Editing a nanobody against a PAAR repeat-containing protein

The target, a PAAR repeat-containing protein from Pseudomonadota: MKSVVRLGDTTDHGGSVIESIPHTNLNGKPMAGKGNLVMCPLCKGPFPIVEGSSTYSVNGVAVALDGMKTACGASLIASGSRASVHR

The starting binder, a nanobody (VHH): QVQLQESGGGLVQAGGSLRLSCTTSGRIFDIIAISWFRQAPGEEREFVGAISLKNSISDYADSVKGRFTISRDNAKNTFYLQMNSLKTEDTAVYYCAAIDREEYDYGRPYHYWGQGTQVTVSS

In silico complex, binder last:
Amino acid sequence: MKSVVRLGDTTDHGGSVIESIPHTNLNGKPMAGKGNLVMCPLCKGPFPIVEGSSTYSVNGVAVALDGMKTACGASLIASGSRASVHR
Amino acid sequence: QVQLQESGGGLVQAGGSLRLSCTTSGRIFDIIAISWFRQAPGEEREFVGAISLKNSISDYADSVKGRFTISRDNAKNTFYLQMNSLKTEDTAVYYCAAIDREEYDYGRPYHYWGQGTQVTVSS
């Protein structure tokens, strides 16, 4: 079971999610998915999320989960919510 | 093609403020983020901050966080870098750059760059 990544969540590179899936809301913040941008200060710029759930998509976008990677190799850290994807 | 043009650079005293502009033109449909970089003489280009176009969410390098703000003027295809509490170490040529949704390169996602605008902060 993995927590869903949302706008503003961080990475293990000290970065943050700066883009989300349109028209979504999970406990007050929109969800993020594959292709959404993450700012990475270590790697000097924004990078897309390159992984997403194989079983959960919203509006055609695979939802990003805790531990999934960005293009610069950072791992997403789902924080602030206890919402999880059981699939 | 997308074209980017920076403006608003100049000479300012330490502690002062300056607002830079990045005007975009051309085929901006594929652009998903605008970033600001800076480069002082003899140094590598340094990331300053970025804003996502879809969400208008920005984040910044630690060296400028709390002092610099990126915003967008929806009436013009213009992005701003508001620089407050300027320090002499902020002296650099400032560039804006754009990320193309379909053409990112691993570790080098930017395909379009402005020509830069000089900011000089004197003590």

The modelled site spans target strand residues S16, G35 to L37, M39 and K44 to P48, along with loop residues L7, I18 to S20, P22, P41, C43 and A71. Numbering runs sequentially along each chain and follows no antibody scheme. All structures and changes in binding here come from computation, not experiment. A script picks the edits, and each mutant is compared with the parent sequence, meaning the best design up to that point.

What does I32L/A33W do in the binder's CDR1, where the old contacts are unknown because the starting design cannot be placed reliably on the target? The mutant scores below the parent sequence, and both edits are dropped. Its placement is also uncertain, so contacts offer no explanation, and neither edit can be blamed individually.

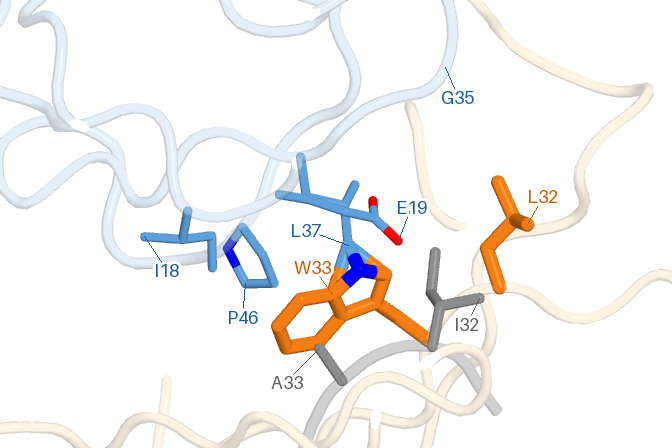
The I32L/A33W edits, with old side chains in gray, new ones in orange, and target I18, E19, G35, L37 and P46 in blue. In every panel, a dashed line is a polar contact in that particular model; some don't hold up in repeat predictions, and the text doesn't count them.

How does H111Y fare in CDR3, where the histidine's contacts are likewise unknown? Predicted affinity rises, and this mutant becomes the parent sequence. The binder now has a defined position, in which Y111 just grazes target P46. So light a contact hardly explains the gain, and the larger aromatic ring may act instead by steadying CDR3.

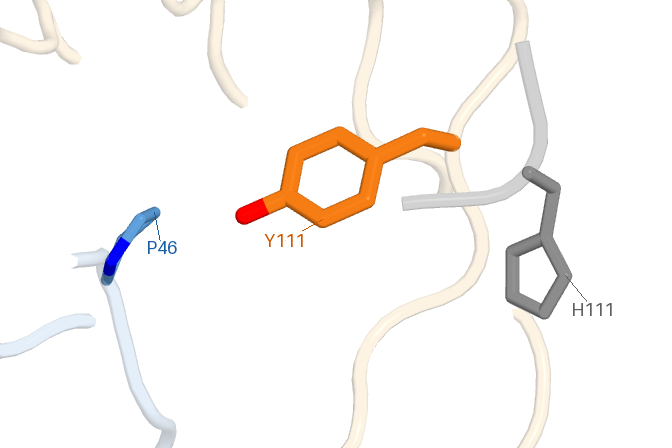
The H111Y edit, shown with target P46.

Binder N55, in CDR2, rests against target L7 and E19 and hydrogen bonds with target S20, including its backbone. What follows from N55F? The modelled interaction gets much weaker, and N55 stays. The mutant no longer has a dependable position on the target. Phenylalanine's side chain cannot make those hydrogen bonds, and its bulk probably fits poorly beside the target loop.

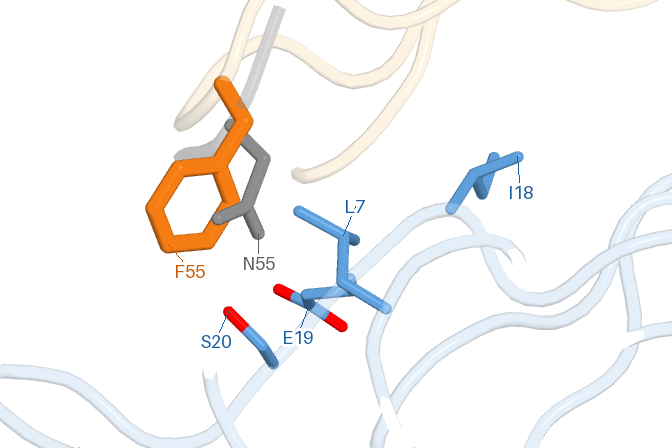
The N55F edit, shown with target L7, I18, E19 and S20.

Binder S52, also in CDR2, lies against target I18 and hydrogen bonds to its backbone. How does S52I compare? Predicted affinity falls sharply, so the edit is discarded. No reliable arrangement of the complex emerges. Isoleucine might seem a good match for a hydrophobic neighbour, but it removes the hydroxyl and likely crowds a spot where the binder approaches the target backbone closely.

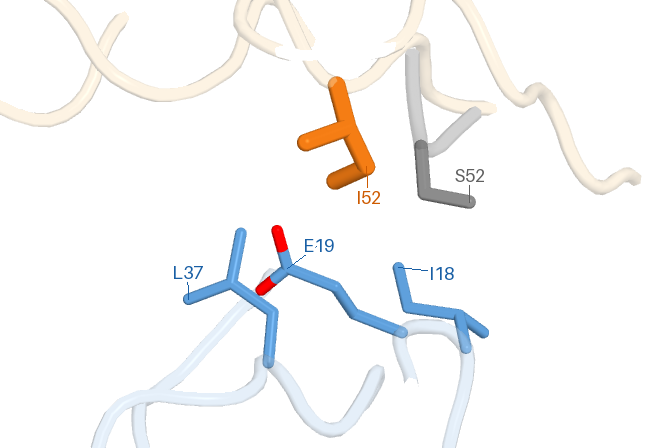
The S52I edit, shown with target I18, E19 and L37.

What happens with G107I, at a CDR3 glycine that only brushes target F47 and A71? This mutant is far inferior by the score, and the parent sequence stands. Its placement is too uncertain to give new contacts. There may be no room for a branched side chain here, or the loop may need a backbone shape that glycine adopts more easily.

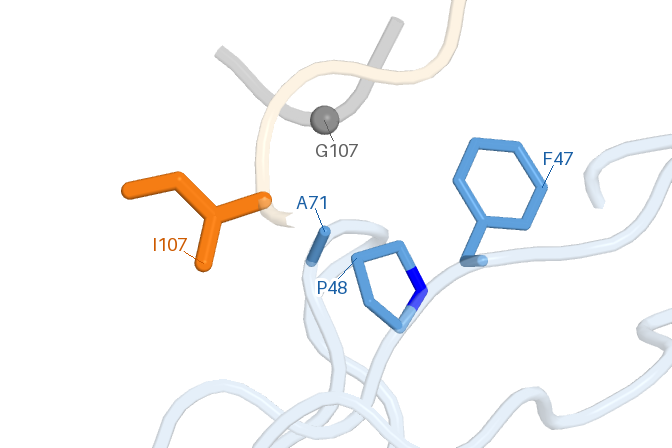
The G107I mutant laid onto the parent sequence's pose, with target F47, P48 and A71.

What is the effect of N55G, which removes the binder side chain that meets target L7, E19 and S20? Predicted affinity decreases steeply, and the edit is not kept. The model cannot settle where this mutant sits. Since both glycine and phenylalanine do badly, excess bulk cannot be the whole explanation, and the polar bonds to target S20 are the likely common loss.

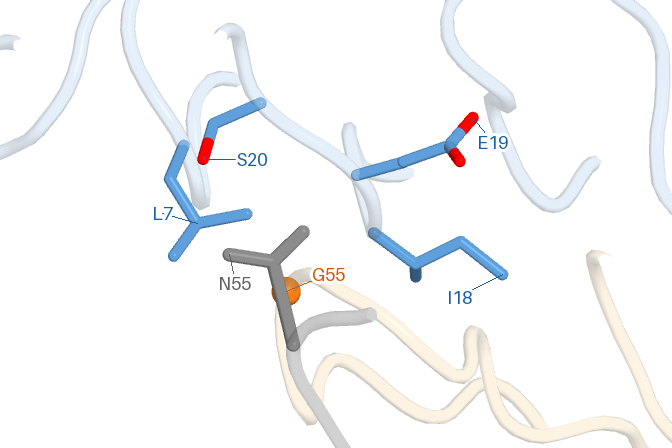
The N55G mutant laid onto the parent sequence's pose, with target L7, I18, E19 and S20.

Binder K54, in CDR2, leans on target E19 and forms a salt bridge with it. Does K54R change anything? The modelled interaction gets stronger, and R54 is carried forward. Arginine keeps the salt bridge and now lies against target P22. Its longer reach and flat guanidinium group plausibly let it pair with the acid while covering a nearby nonpolar surface.

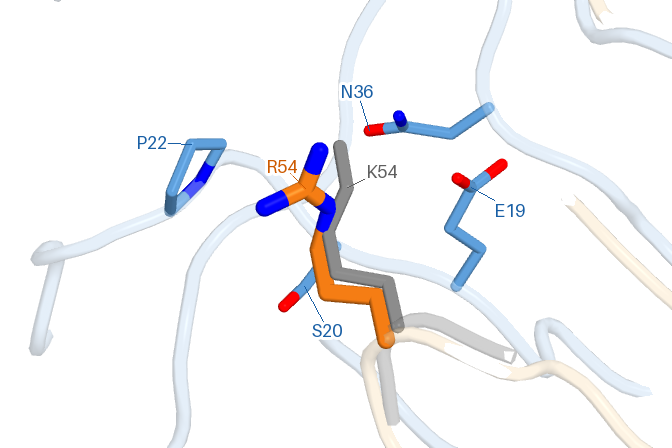
The K54R edit, shown with target E19, S20, P22 and N36.

Binder I99, in CDR3, sits against target P46. Where does I99S leave the design? It scores above the parent sequence and replaces it. Serine makes only glancing contact with P46, but binder R101 gains a hydrogen bond to the backbone of target G35. The smaller residue may let CDR3 settle more comfortably, although the new bond could be a sign of that adjustment without being the cause of the gain.

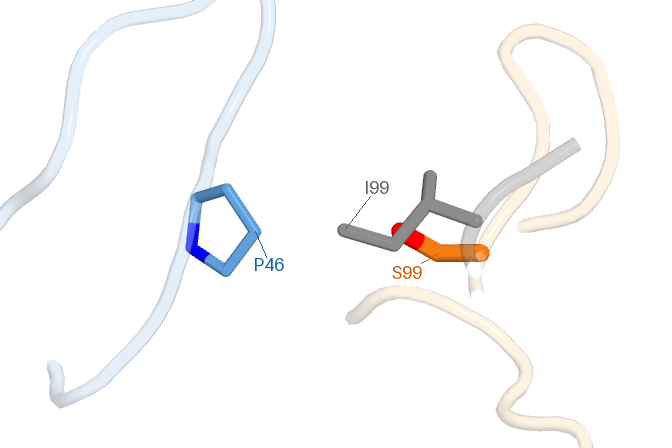
The I99S edit, shown with target P46.

How does N55D fare, putting an acid in place of the binder amide that touches target L7 and E19 and bonds to S20? Predicted affinity is essentially unchanged, and the parent sequence keeps N55. Aspartate reproduces the same contacts, hydrogen bonds included. Set beside phenylalanine and glycine, this suggests that the position needs a compact side chain able to accept hydrogen bonds, whether charged or neutral.

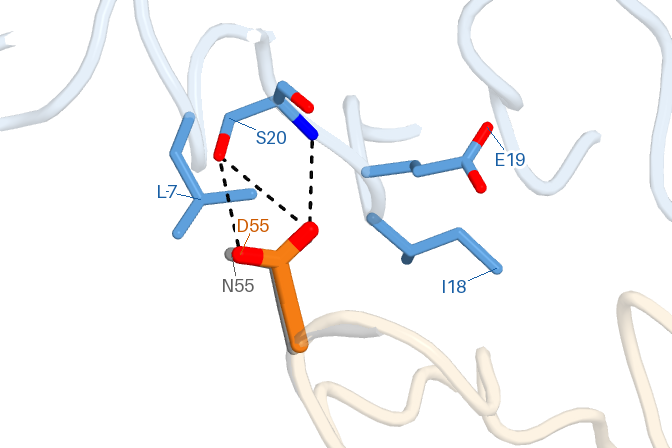
The N55D edit, shown with target L7, I18, E19 and S20.

Binder A50, in CDR2, touches target P46. What comes of A50V? Predicted affinity increases, and V50 joins the parent sequence. Valine still meets P46 and also reaches target I18 and M39. Its added methyl groups probably fill space among these nonpolar side chains that alanine leaves open.

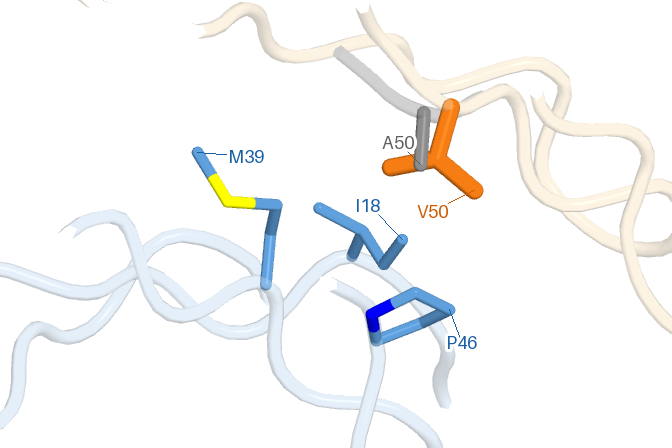
The A50V edit, shown with target I18, M39 and P46.

What about S58A, at a CDR2 serine with no consistent contact with the target? The mutant scores about level with the parent sequence, so S58 remains. Alanine makes no lasting contact either, which suggests that the hydroxyl here matters little to the interface.

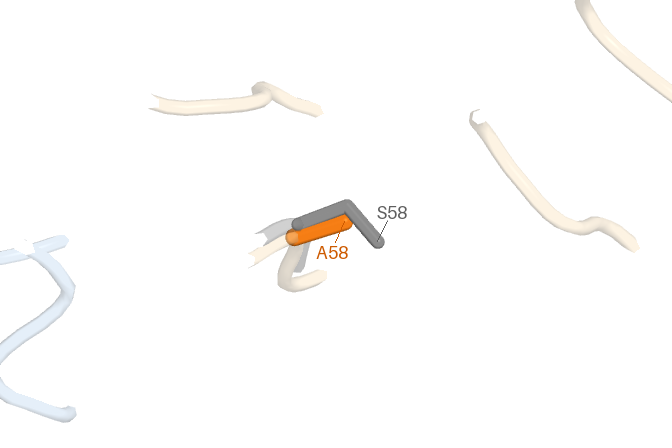
The S58A edit, with no target residue near enough to be drawn.

Binder N55 contacts target L7, E19 and S20, whereas D105 in CDR3 has no regular partner on the target. What does N55D/D105G do? The modelled interaction stays about as strong, and neither edit is retained. D55 preserves the asparagine's contacts, and G105 gains no stable ones. The acid at binder position 105 appears dispensable in this setting.

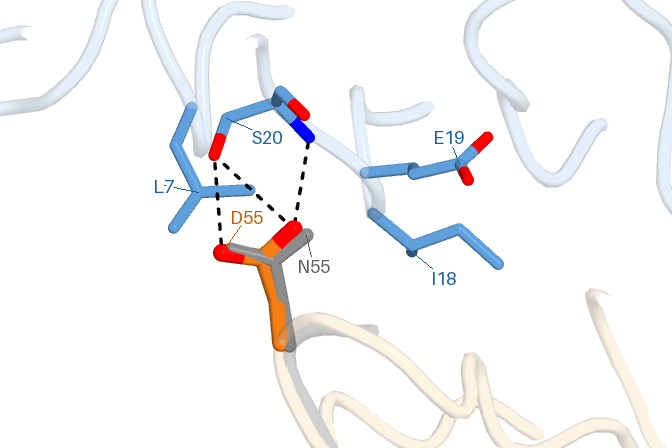
The N55D edit of N55D/D105G, shown with target L7, I18, E19 and S20.

With V50 in place, binder N55 still lies against target L7 and E19 and bonds to S20. How does N55D alone compare on this parent sequence? Predicted affinity holds roughly steady, and the edit is not adopted. Aspartate again makes the same packing contacts and hydrogen bonds, so the two similarly shaped residues seem interchangeable here.

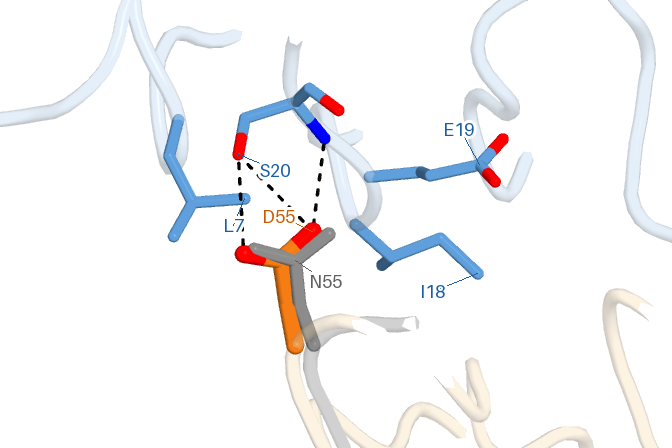
The N55D edit, shown with target L7, I18, E19 and S20.

Binder E103, in CDR3, has no persistent target contact, while N55 meets target L7, E19 and S20. What results from N55D/E103N? The mutant is superior by the score, and both edits pass into the parent sequence. D55 keeps the familiar contacts, and N103 has no regular target partner. Because N55D alone makes no clear difference on the same background, the gain points to E103N, either by itself or together with D55. The contacts do not explain it, though removing one negative charge might offset the addition of another near the acidic target E19.

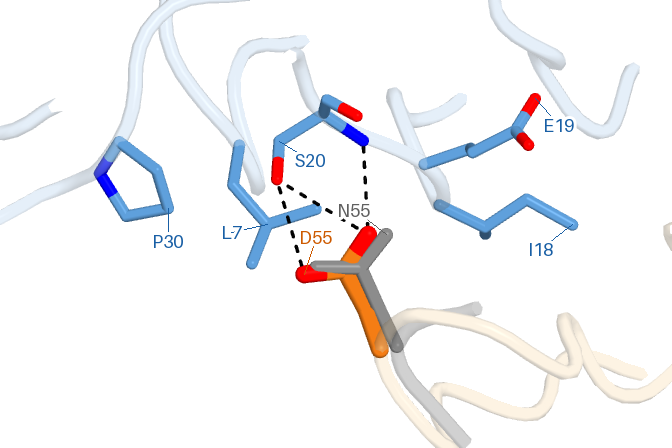
The N55D edit of N55D/E103N, shown with target L7, I18, E19, S20 and P30.

Binder I32, in CDR1, rests on target L37. How does the design respond to I32N? It scores about the same as the parent sequence, which retains I32. Asparagine still lies against L37, while binder R101 loses its hydrogen bond to the backbone of target G35. Apparently neither that bond nor a strictly hydrophobic residue at binder position 32 is essential.

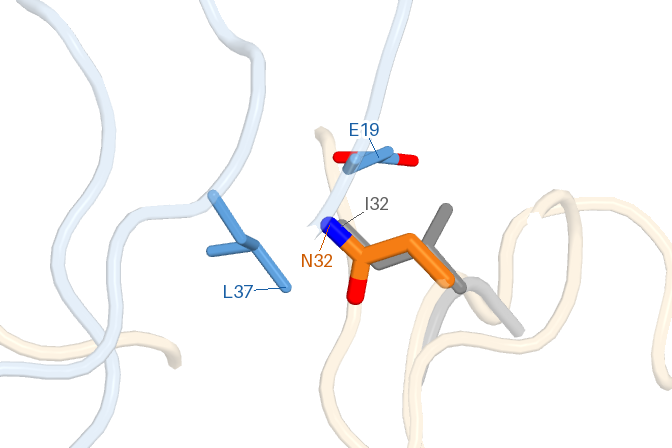
The I32N edit, shown with target E19 and L37.

Binder Y104, in CDR3, lies against target P48. What is the effect of Y104V? Predicted affinity falls, and tyrosine stays. Valine still touches P48, so the loss is not simply a missing partner. A broad aromatic face often suits a proline ring, and a short branched side chain probably covers it less well.

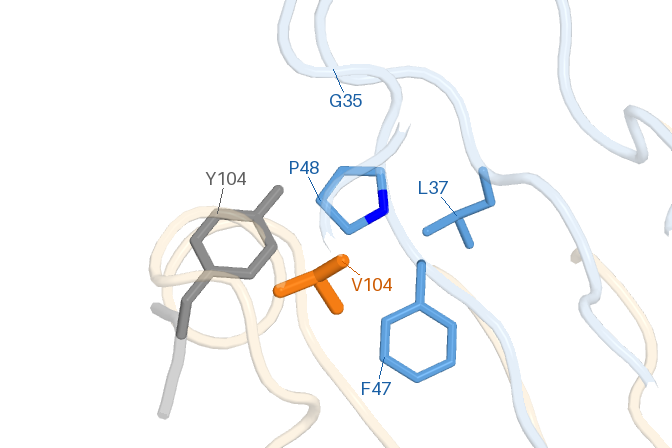
The Y104V edit, shown with target G35, L37, F47 and P48.

The best design overall carries A50V/K54R/N55D/I99S/E103N/H111Y. It scores far above the starting nanobody, and its interface is predicted with confidence.

Its sequence: QVQLQESGGGLVQAGGSLRLSCTTSGRIFDIIAISWFRQAPGEEREFVGVISLRDSISDYADSVKGRFTISRDNAKNTFYLQMNSLKTEDTAVYYCAASDRENYDYGRPYYYWGQGTQVTVSS

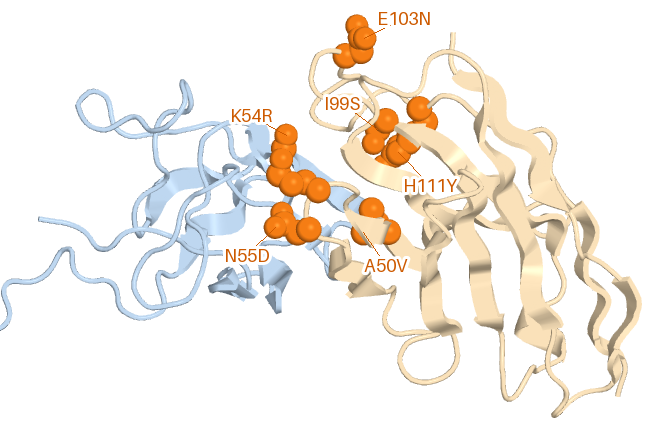
The whole final complex, with the target in pale blue, the binder in pale orange, and side chains that differ from the start as orange spheres.

The predictions favor a binder whose CDR2 closely matches the target loop from I18 to P22. That means a small hydroxyl side chain at binder position 52 for the backbone of target I18, arginine at 54 for target E19 and P22, and asparagine or aspartate at 55 for target S20. Beside these polar contacts, valine is preferred to alanine at binder position 50, facing the nonpolar patch of target I18, M39 and P46. In CDR3, the predictions favor an aromatic ring at 104 against target P48, glycine at 107, serine over isoleucine at 99 and tyrosine over histidine at 111. Asparagine is also preferred to glutamate at 103, at least alongside D55.

Other binder residues complete the modelled interface, although no mutant tests them. Framework F47 covers target M39 and K44 to P46, I57 meets target L7 and I18, and D59 hydrogen bonds to target S16 and touches M39. Binder R101 forms a salt bridge with target E19, R108 bonds to the backbone of target C43 and lies against target F47, and P109 rests on target P46.

The edits to avoid, by these predictions, are a bulky branched residue at binder position 52 or 107, a residue at 55 that lacks a hydrogen-bonding side chain, and a small aliphatic replacement for the ring at 104. Added hydrophobic bulk is favored where it seems to fill a nonpolar gap, and disfavored where it displaces a hydrogen bond to the target's backbone.